Side-chain replacements in a minibinder against RuvC

The starting design is a 63-residue minibinder that lays its second helix against a mostly helical surface of bacterial RuvC, the crossover junction endodeoxyribonuclease. All structures and binding outcomes here are computed predictions, not measurements.

Target sequence: MADIFLGIDPGSRTTGYAVLTKENGKLVAMRCDTINMAHMDDHADRLQHIFDKVSKIIASFHPTSCAVETPVYGVDPLAMLKLGRAQAAAMLAITNNSIPVTEYYPKQVKKSITGNGNASKEQVAFMLRKMVKLPEEKLSKDATDALAVAWCHLMKQNSIQNRIPKSNKKTHQNNSTSSWESFAANNPDRISE

Starting binder: SYVEEELEEVIEELKEQAPSFDELTMIRLYQMVLPVQYYLENGEIEKAREALEKLKKAVEEAQ

Backbone model:
Amino acid sequence: MADIFLGIDPGSRTTGYAVLTKENGKLVAMRCDTINMAHMDDHADRLQHIFDKVSKIIASFHPTSCAVETPVYGVDPLAMLKLGRAQAAAMLAITNNSIPVTEYYPKQVKKSITGNGNASKEQVAFMLRKMVKLPEEKLSKDATDALAVAWCHLMKQNSIQNRIPKSNKKTHQNNSTSSWESFAANNPDRISE
Amino acid sequence: SYVEEELEEVIEELKEQAPSFDELTMIRLYQMVLPVQYYLENGEIEKAREALEKLKKAVEEAQ
């Protein structure tokens, strides 16, 4: 049974989420979307909505572990407080389902994806579009950020599980024809345009 | 540029080694190829060199 990872980008008006798995040697985003609360007047109702929606996402996808991005200093104190509450609402839905949750700082996520903790959002988006089979629809900024969190978590979990470096004794053929498979299947003639 | 030529050499080596790497190793190596390509596309040659050296080290360690 493949591991399924839920990534959360908390926000008090819009919270991003992404469900990521590995399928036949490819990284596949099963869902990337948002939970929108911008139209709700009451903050407590927005937190309840986050909790309910994350609980429903968990019931639908059965993630084996979850990752949330931790808010960082740099916004006004009230906005920071509301962001932390939104994160807590998501985390409680996760722990209420007895699923492990890990927090990541934005610099950890960027570094895990690009090798540079100060990478631009454009570089992060470039990496994700090349590495992950995305839904056909455009992703919102918050959904993309959530996918980055899920990706970071997937890579970190595999690093922990593979504490002893893997040898090159295993052979395995990739099944898709993406630019990744072109690279792995000895088909690239040049660097991409 | 020299970085582009060196990247092509590494990609050719990875094509030869691909059947011997497991799926996650190939994912990690491809993840390291992409920053080199990104920096080259944007004319950031020094960053491309730094990314390329990291890639080379990772390929050696994977063997």

Binder Gln31 hydrogen-bonds to the backbone of target Ser112 and Ile113, while binder Tyr30, Leu34, Pro35 and Tyr38 cover the target helix bearing Gln123, Phe126, Met127, Lys130 and Met131. Binder Met26 meets target Trp180 and Phe183. Each round alters the parent sequence, the best binder so far, and only improvements are carried forward.

Round 1. What follows from changing Ile27 to Thr and Tyr39 to Phe in the second helix?

Result: The pair is predicted to strengthen binding and is kept. Thr27 gives up isoleucine's contact with target Leu27, and Phe39, lacking a hydroxyl, loses the hydrogen bond to target Gln123. The binder shifts, but these losses do not explain the gain.

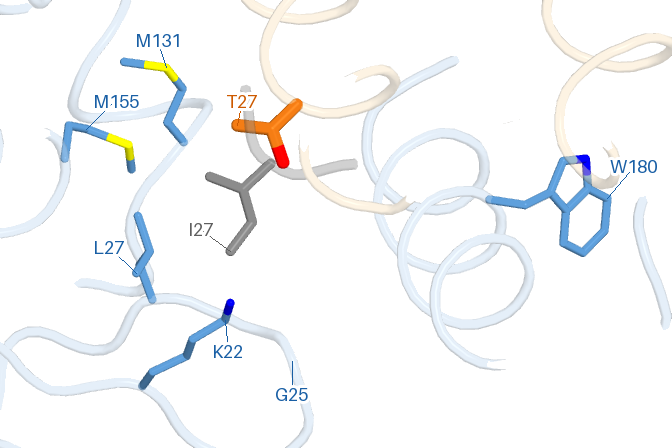
Ile27 to Thr near target Leu27, Met131 and Met155, with the old side chain gray, the new one orange and target residues blue. Here and below, any dashes link polar atoms that lie close in one sampled model; the text goes by what most predictions agree on, which may be fewer bonds.

Round 2. How do Gln31 to Asn and Gln37 to Glu fare in the same helix?

Result: They are predicted to weaken binding greatly, leaving no reliable placement. The shorter asparagine may not reach the target backbone at Ser112 and Ile113, while glutamate alters an amide that hydrogen-bonded to target Asn187. Either could be responsible.

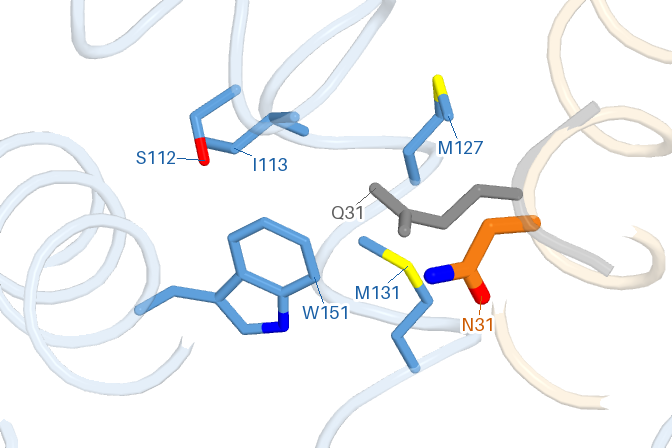
Gln31 to Asn, overlaid on the parent pose, with target Ser112, Ile113 and Trp151.

Round 3. What about Ile11 to Arg and Glu12 to Thr in the first helix?

Result: Binding is predicted to weaken. Ile11 rested against target Phe183, whereas Arg11 only grazes target Ser192 in a shifted pose. Position 12 has no lasting contact either way, so lost hydrophobic packing is a plausible cause.

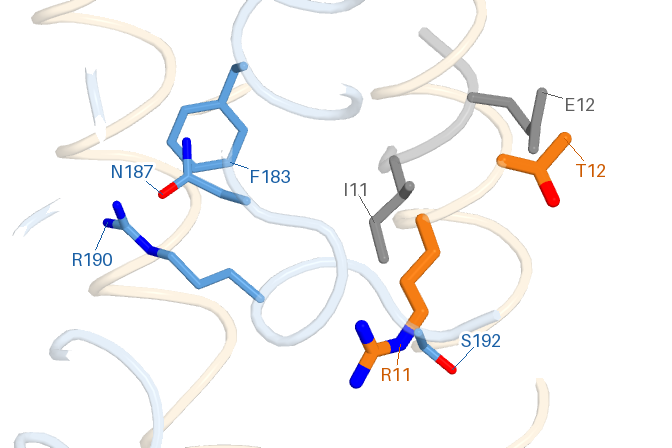
Ile11 to Arg and Glu12 to Thr, with target Phe183 and Ser192.

Round 4. What happens with Phe21 to Asp in the loop and Leu24 to Asn in the second helix?

Result: These replacements are predicted to weaken binding sharply, and the binder cannot be placed with confidence. Phe21 made a backbone hydrogen bond to target Ser176, and Leu24 touched target Asn162. Small polar groups may support this end of the binder poorly.

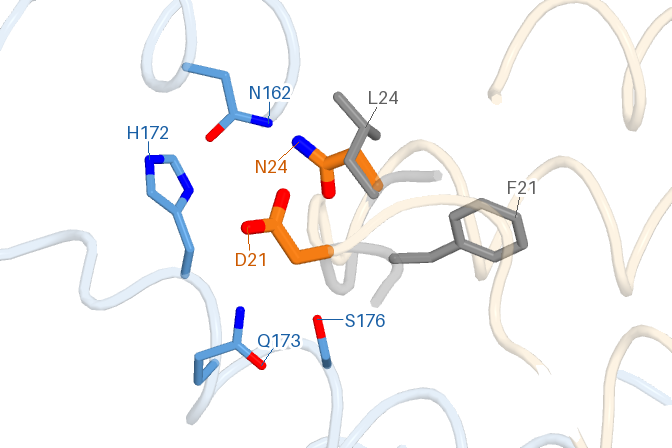
Phe21 to Asp and Leu24 to Asn, overlaid on the parent pose, with target Asn162 and Ser176.

Round 5. Does Met26 to Arg, in the second helix, make a difference?

Result: Predicted binding is essentially unchanged, so Met26 stays. In the parent sequence it lies against target Ser179, while arginine brushes target Thr177 and Trp180. One long, flexible side chain may stand in for another here.

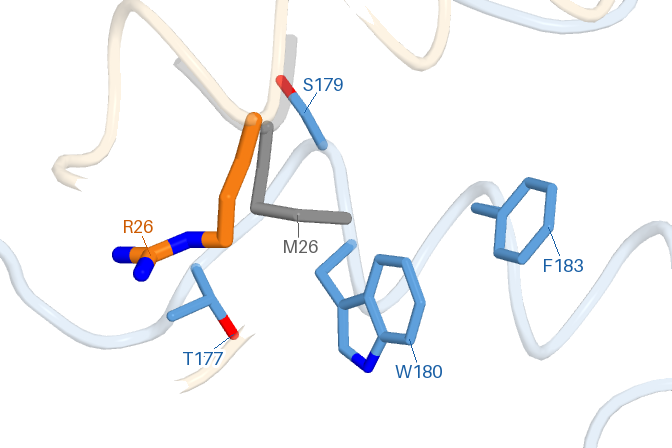
Met26 to Arg, with target Thr177, Ser179 and Trp180.

Round 6. Farther along that helix, what do Tyr38 to Phe and Glu41 to Asp do?

Result: Together they are predicted to weaken binding. Tyr38 lay against target Glu122, Gln123 and Phe126, and Glu41 also met Phe126. The binder adopts a different pose where neither replacement holds a contact. Aspartate's shorter reach may matter, but its effect is not isolated.

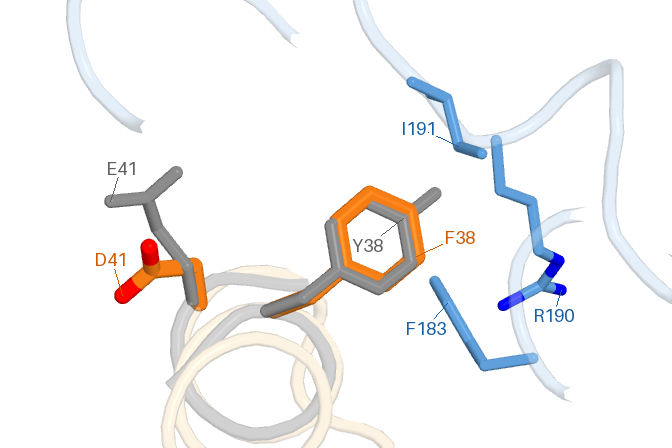
Tyr38 to Phe and Glu41 to Asp, with the old binder overlaid on the new pose beside target Phe183, Arg190 and Ile191.

Round 7. How does Met26 to His compare with the parent sequence?

Result: It is predicted to weaken binding. Contact moves from target Ser179 to Trp180. Since arginine was tolerated, histidine's short, rigid shape seems a likelier problem than its polarity.

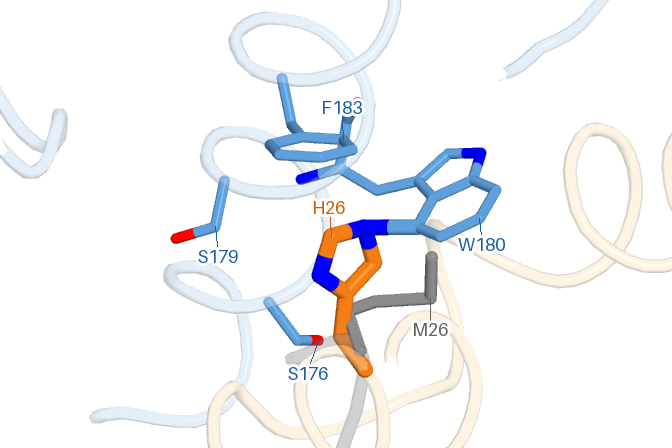
Met26 to His, with target Ser179 and Trp180.

Round 8. What comes of Pro19 to Val in the first helix and Phe21 to Pro in the loop?

Result: The combination is predicted to weaken binding. Position 19 has no steady partner before or after. Proline, which lacks a backbone NH, loses the hydrogen bond to target Ser176. The pose also shifts, parting binder Ile11 and Ala18 from target Phe183 and Trp180, so the loop may help position the first helix.

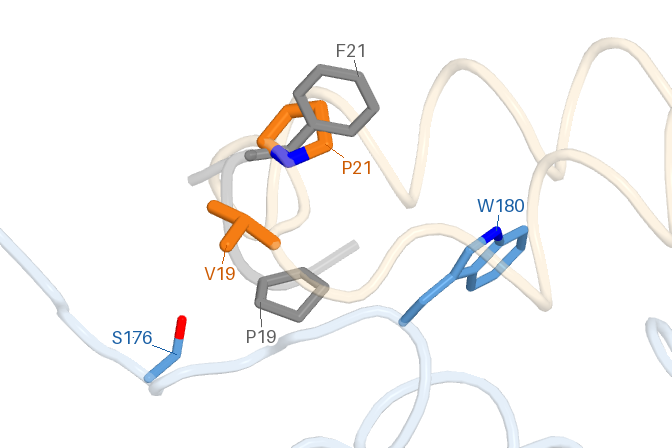
Phe21 to Pro and Pro19 to Val, with target Ser176 and Trp180.

Round 9. What if Glu8 to Phe, in the first helix, accompanies Tyr38 to Phe?

Result: This is predicted to strengthen binding, and both replacements enter the parent sequence. Glu8 had no stable contact, but Phe8 lies against target Arg190, a partner suited to an aromatic ring. Phe38 keeps tyrosine's contacts, and binder Lys15 gains packing with target Trp180 and a hydrogen bond to the Asn187 backbone. The new first-helix contacts may explain the gain, though neither replacement is tested alone.

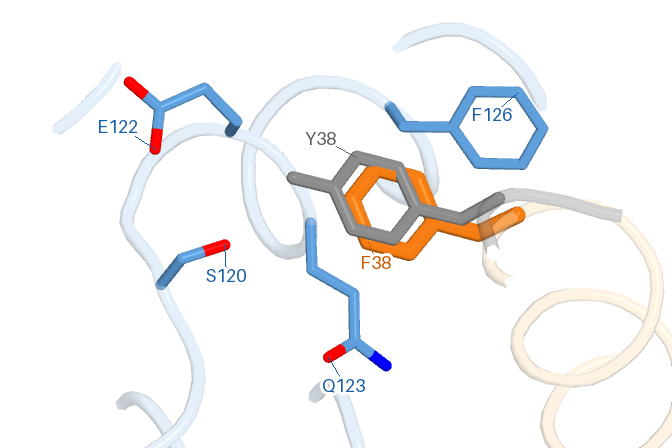
Tyr38 to Phe, with target Glu122, Gln123 and Phe126.

Round 10. How does the second helix take Met26 to Glu and Tyr30 to Glu?

Result: Binding is predicted to weaken greatly, with no dependable pose. Met26 touched target Trp180, while Tyr30 sat among target Lys130, Met131, Ser182 and Phe183 and hydrogen-bonded to Asn186. Burying carboxylates on this largely nonpolar surface is probably costly.

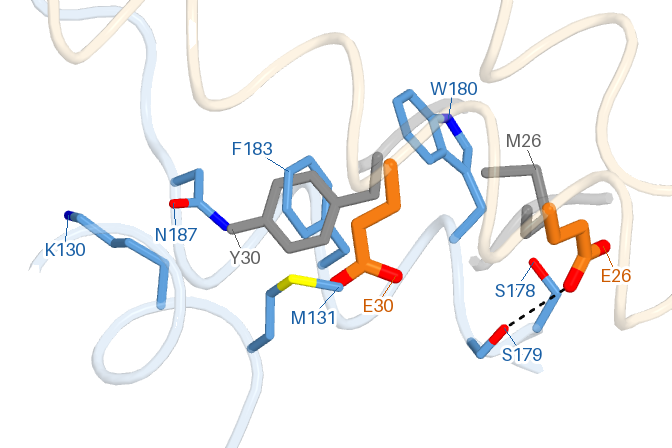
Tyr30 to Glu and Met26 to Glu, with target Met131, Trp180 and Phe183.

Round 11. What is the effect of Ile11 to Val and Glu23 to Ser, in the first and second helices?

Result: They are predicted to weaken binding severely. Val11 loses target Phe183 and Asn187, and Ser23 loses target Thr177. Binder Lys15 also drops its hydrogen bond, and binder Val33 leaves target Phe183. The smaller side chains may simply fall short.

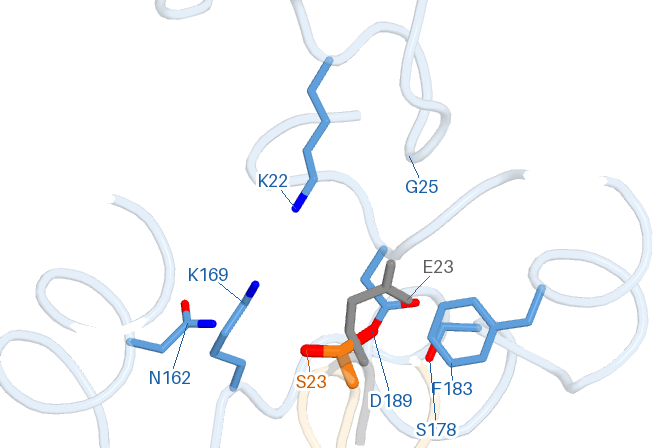
Glu23 to Ser, with target residues including Lys22 and Ser178.

Round 12. What does Leu34 to Met do in the middle of the second helix?

Result: This single replacement is predicted to weaken binding greatly, and the placement becomes uncertain. Leu34 nestled among target Met127, Lys130 and Met131. Methionine is also hydrophobic, so leucine's branched shape appears to matter.

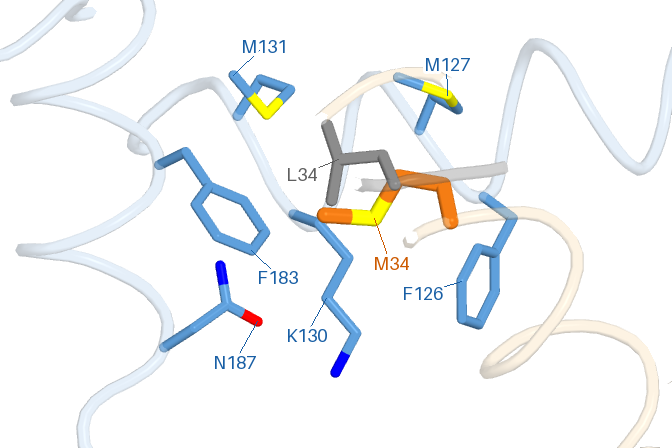
Leu34 to Met, with target Met127, Lys130 and Met131.

Round 13. What about Pro19 to Gln and Leu24 to Gln, on either side of the loop?

Result: The pair is predicted to weaken binding sharply, without a trustworthy pose. Pro19 only skimmed target Asn175, while Leu24 leaned on target Asn162. As in round 4, a polar residue at 24 may be unfavorable, but both rounds include another replacement.

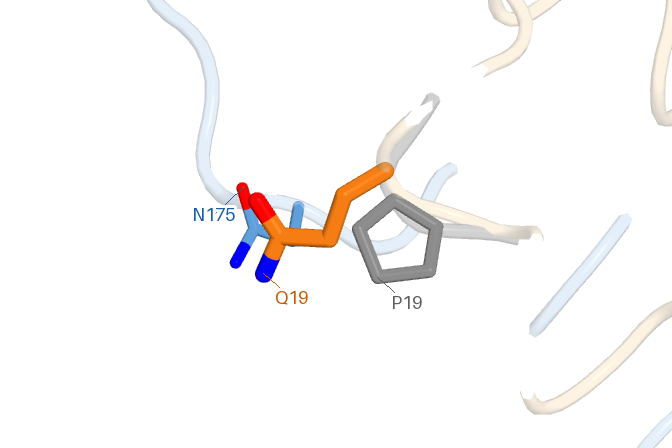
Pro19 to Gln, overlaid on the parent pose, with target Asn175.

Round 14. How do Val33 to Trp and Phe38 to Leu fare in the second helix?

Result: They are predicted to weaken binding by a wide margin, and no convincing pose emerges. Tryptophan may crowd the spot where Val33 met target Phe183, and leucine may cover target Glu122, Gln123 and Phe126 less well than a flat ring.

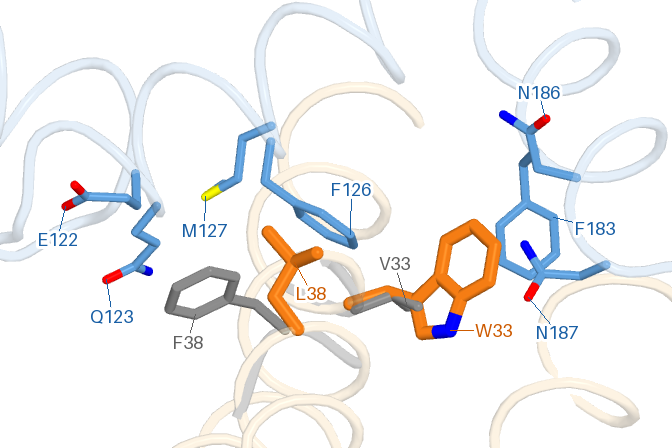
Phe38 to Leu and Val33 to Trp, overlaid on the parent pose, with target Phe126 and Phe183.

Round 15. What follows from the neighboring replacements Gln37 to Glu and Phe38 to Tyr?

Result: Binding is predicted to weaken. Tyr38 retains the ring's contacts, but Glu37 loses the hydrogen bond to target Asn187, perhaps because a carboxylate cannot donate one. The pose shifts, and binder Ile11 leaves target Phe183 and Asn187. This suggests a role for Gln37 without isolating it.

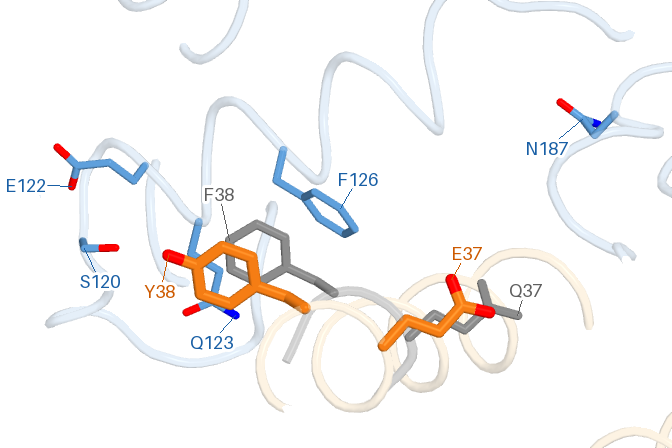
Phe38 to Tyr and Gln37 to Glu, with target Phe126 and Asn187.

Round 16. What does Pro35 to Asn do within the second helix?

Result: It is predicted to strengthen binding greatly and is kept. Asn35 preserves proline's contact with target Met127 and adds hydrogen bonds to target Gln123 and the Thr114 backbone. Binder Thr27, Gln31 and Leu34 gain contacts with target Met155, Met127 and Phe126, respectively. The amide probably satisfies polar groups that proline could not, and removing proline may also relax the helix.

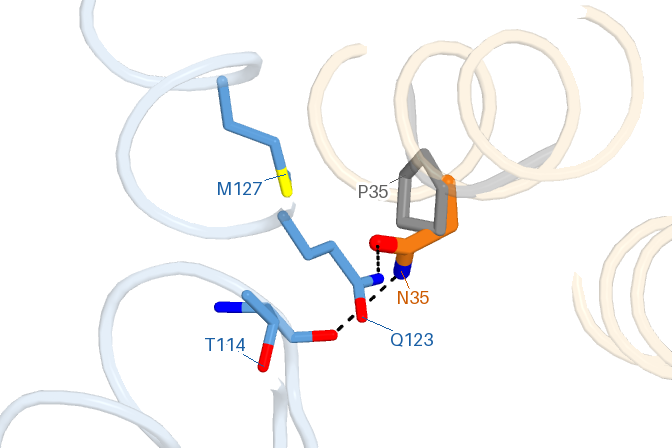
Pro35 to Asn, with target Thr114, Gln123 and Met127.

Round 17. What happens with Leu34 to His and Glu41 to Trp in that helix?

Result: These replacements are predicted to weaken binding greatly, leaving the pose unresolved. Polar histidine probably suits leucine's site among target Phe126, Met127, Lys130 and Met131 poorly, and tryptophan may be too bulky where Glu41 met Phe126.

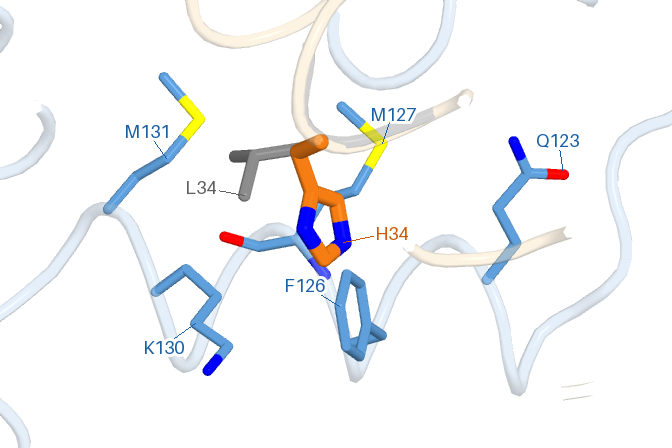
Leu34 to His, overlaid on the parent pose, with target Phe126, Met127 and Met131.

The best design carries Glu8 to Phe, Ile27 to Thr, Pro35 to Asn, Tyr38 to Phe and Tyr39 to Phe. It has a confidently modelled interface and is predicted to bind far more strongly than the start.

Final binder: SYVEEELFEVIEELKEQAPSFDELTMTRLYQMVLNVQFFLENGEIEKAREALEKLKKAVEEAQ

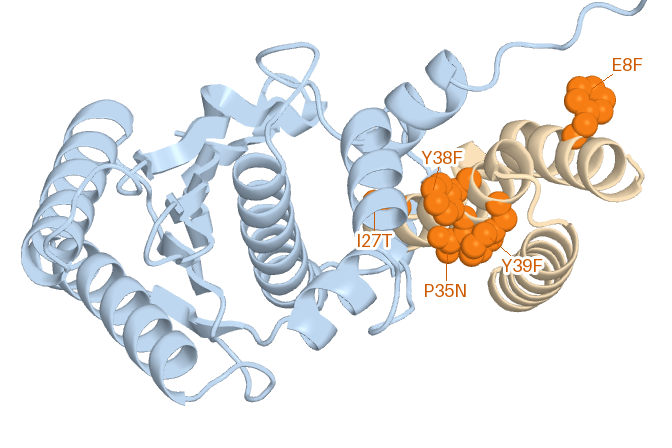
The final complex, with the target pale blue, the binder pale orange and side chains that differ from the start as orange spheres.

The predictions favor a second helix that combines close packing with well-placed amides. On the binder, that means branched Leu34 against target Met127 and Met131, an aromatic ring at 38 against target Phe126, and Tyr30 and compact Val33 against target Phe183. Binder Gln31 and Asn35 bond to the target backbone from Ser112 to Thr114, and binder Gln37 to target Asn187. From the first helix, Ile11 covers target Phe183 and Phe8 meets target Arg190.

Single replacements give the clearest support to Leu34, Asn35 and a long, flexible residue at 26. Less certainly, paired replacements argue against acidic groups at 30 and 37, polar residues at 24, proline at 21, extra bulk at 33, and shorter side chains at 11, 23, 31 and 41.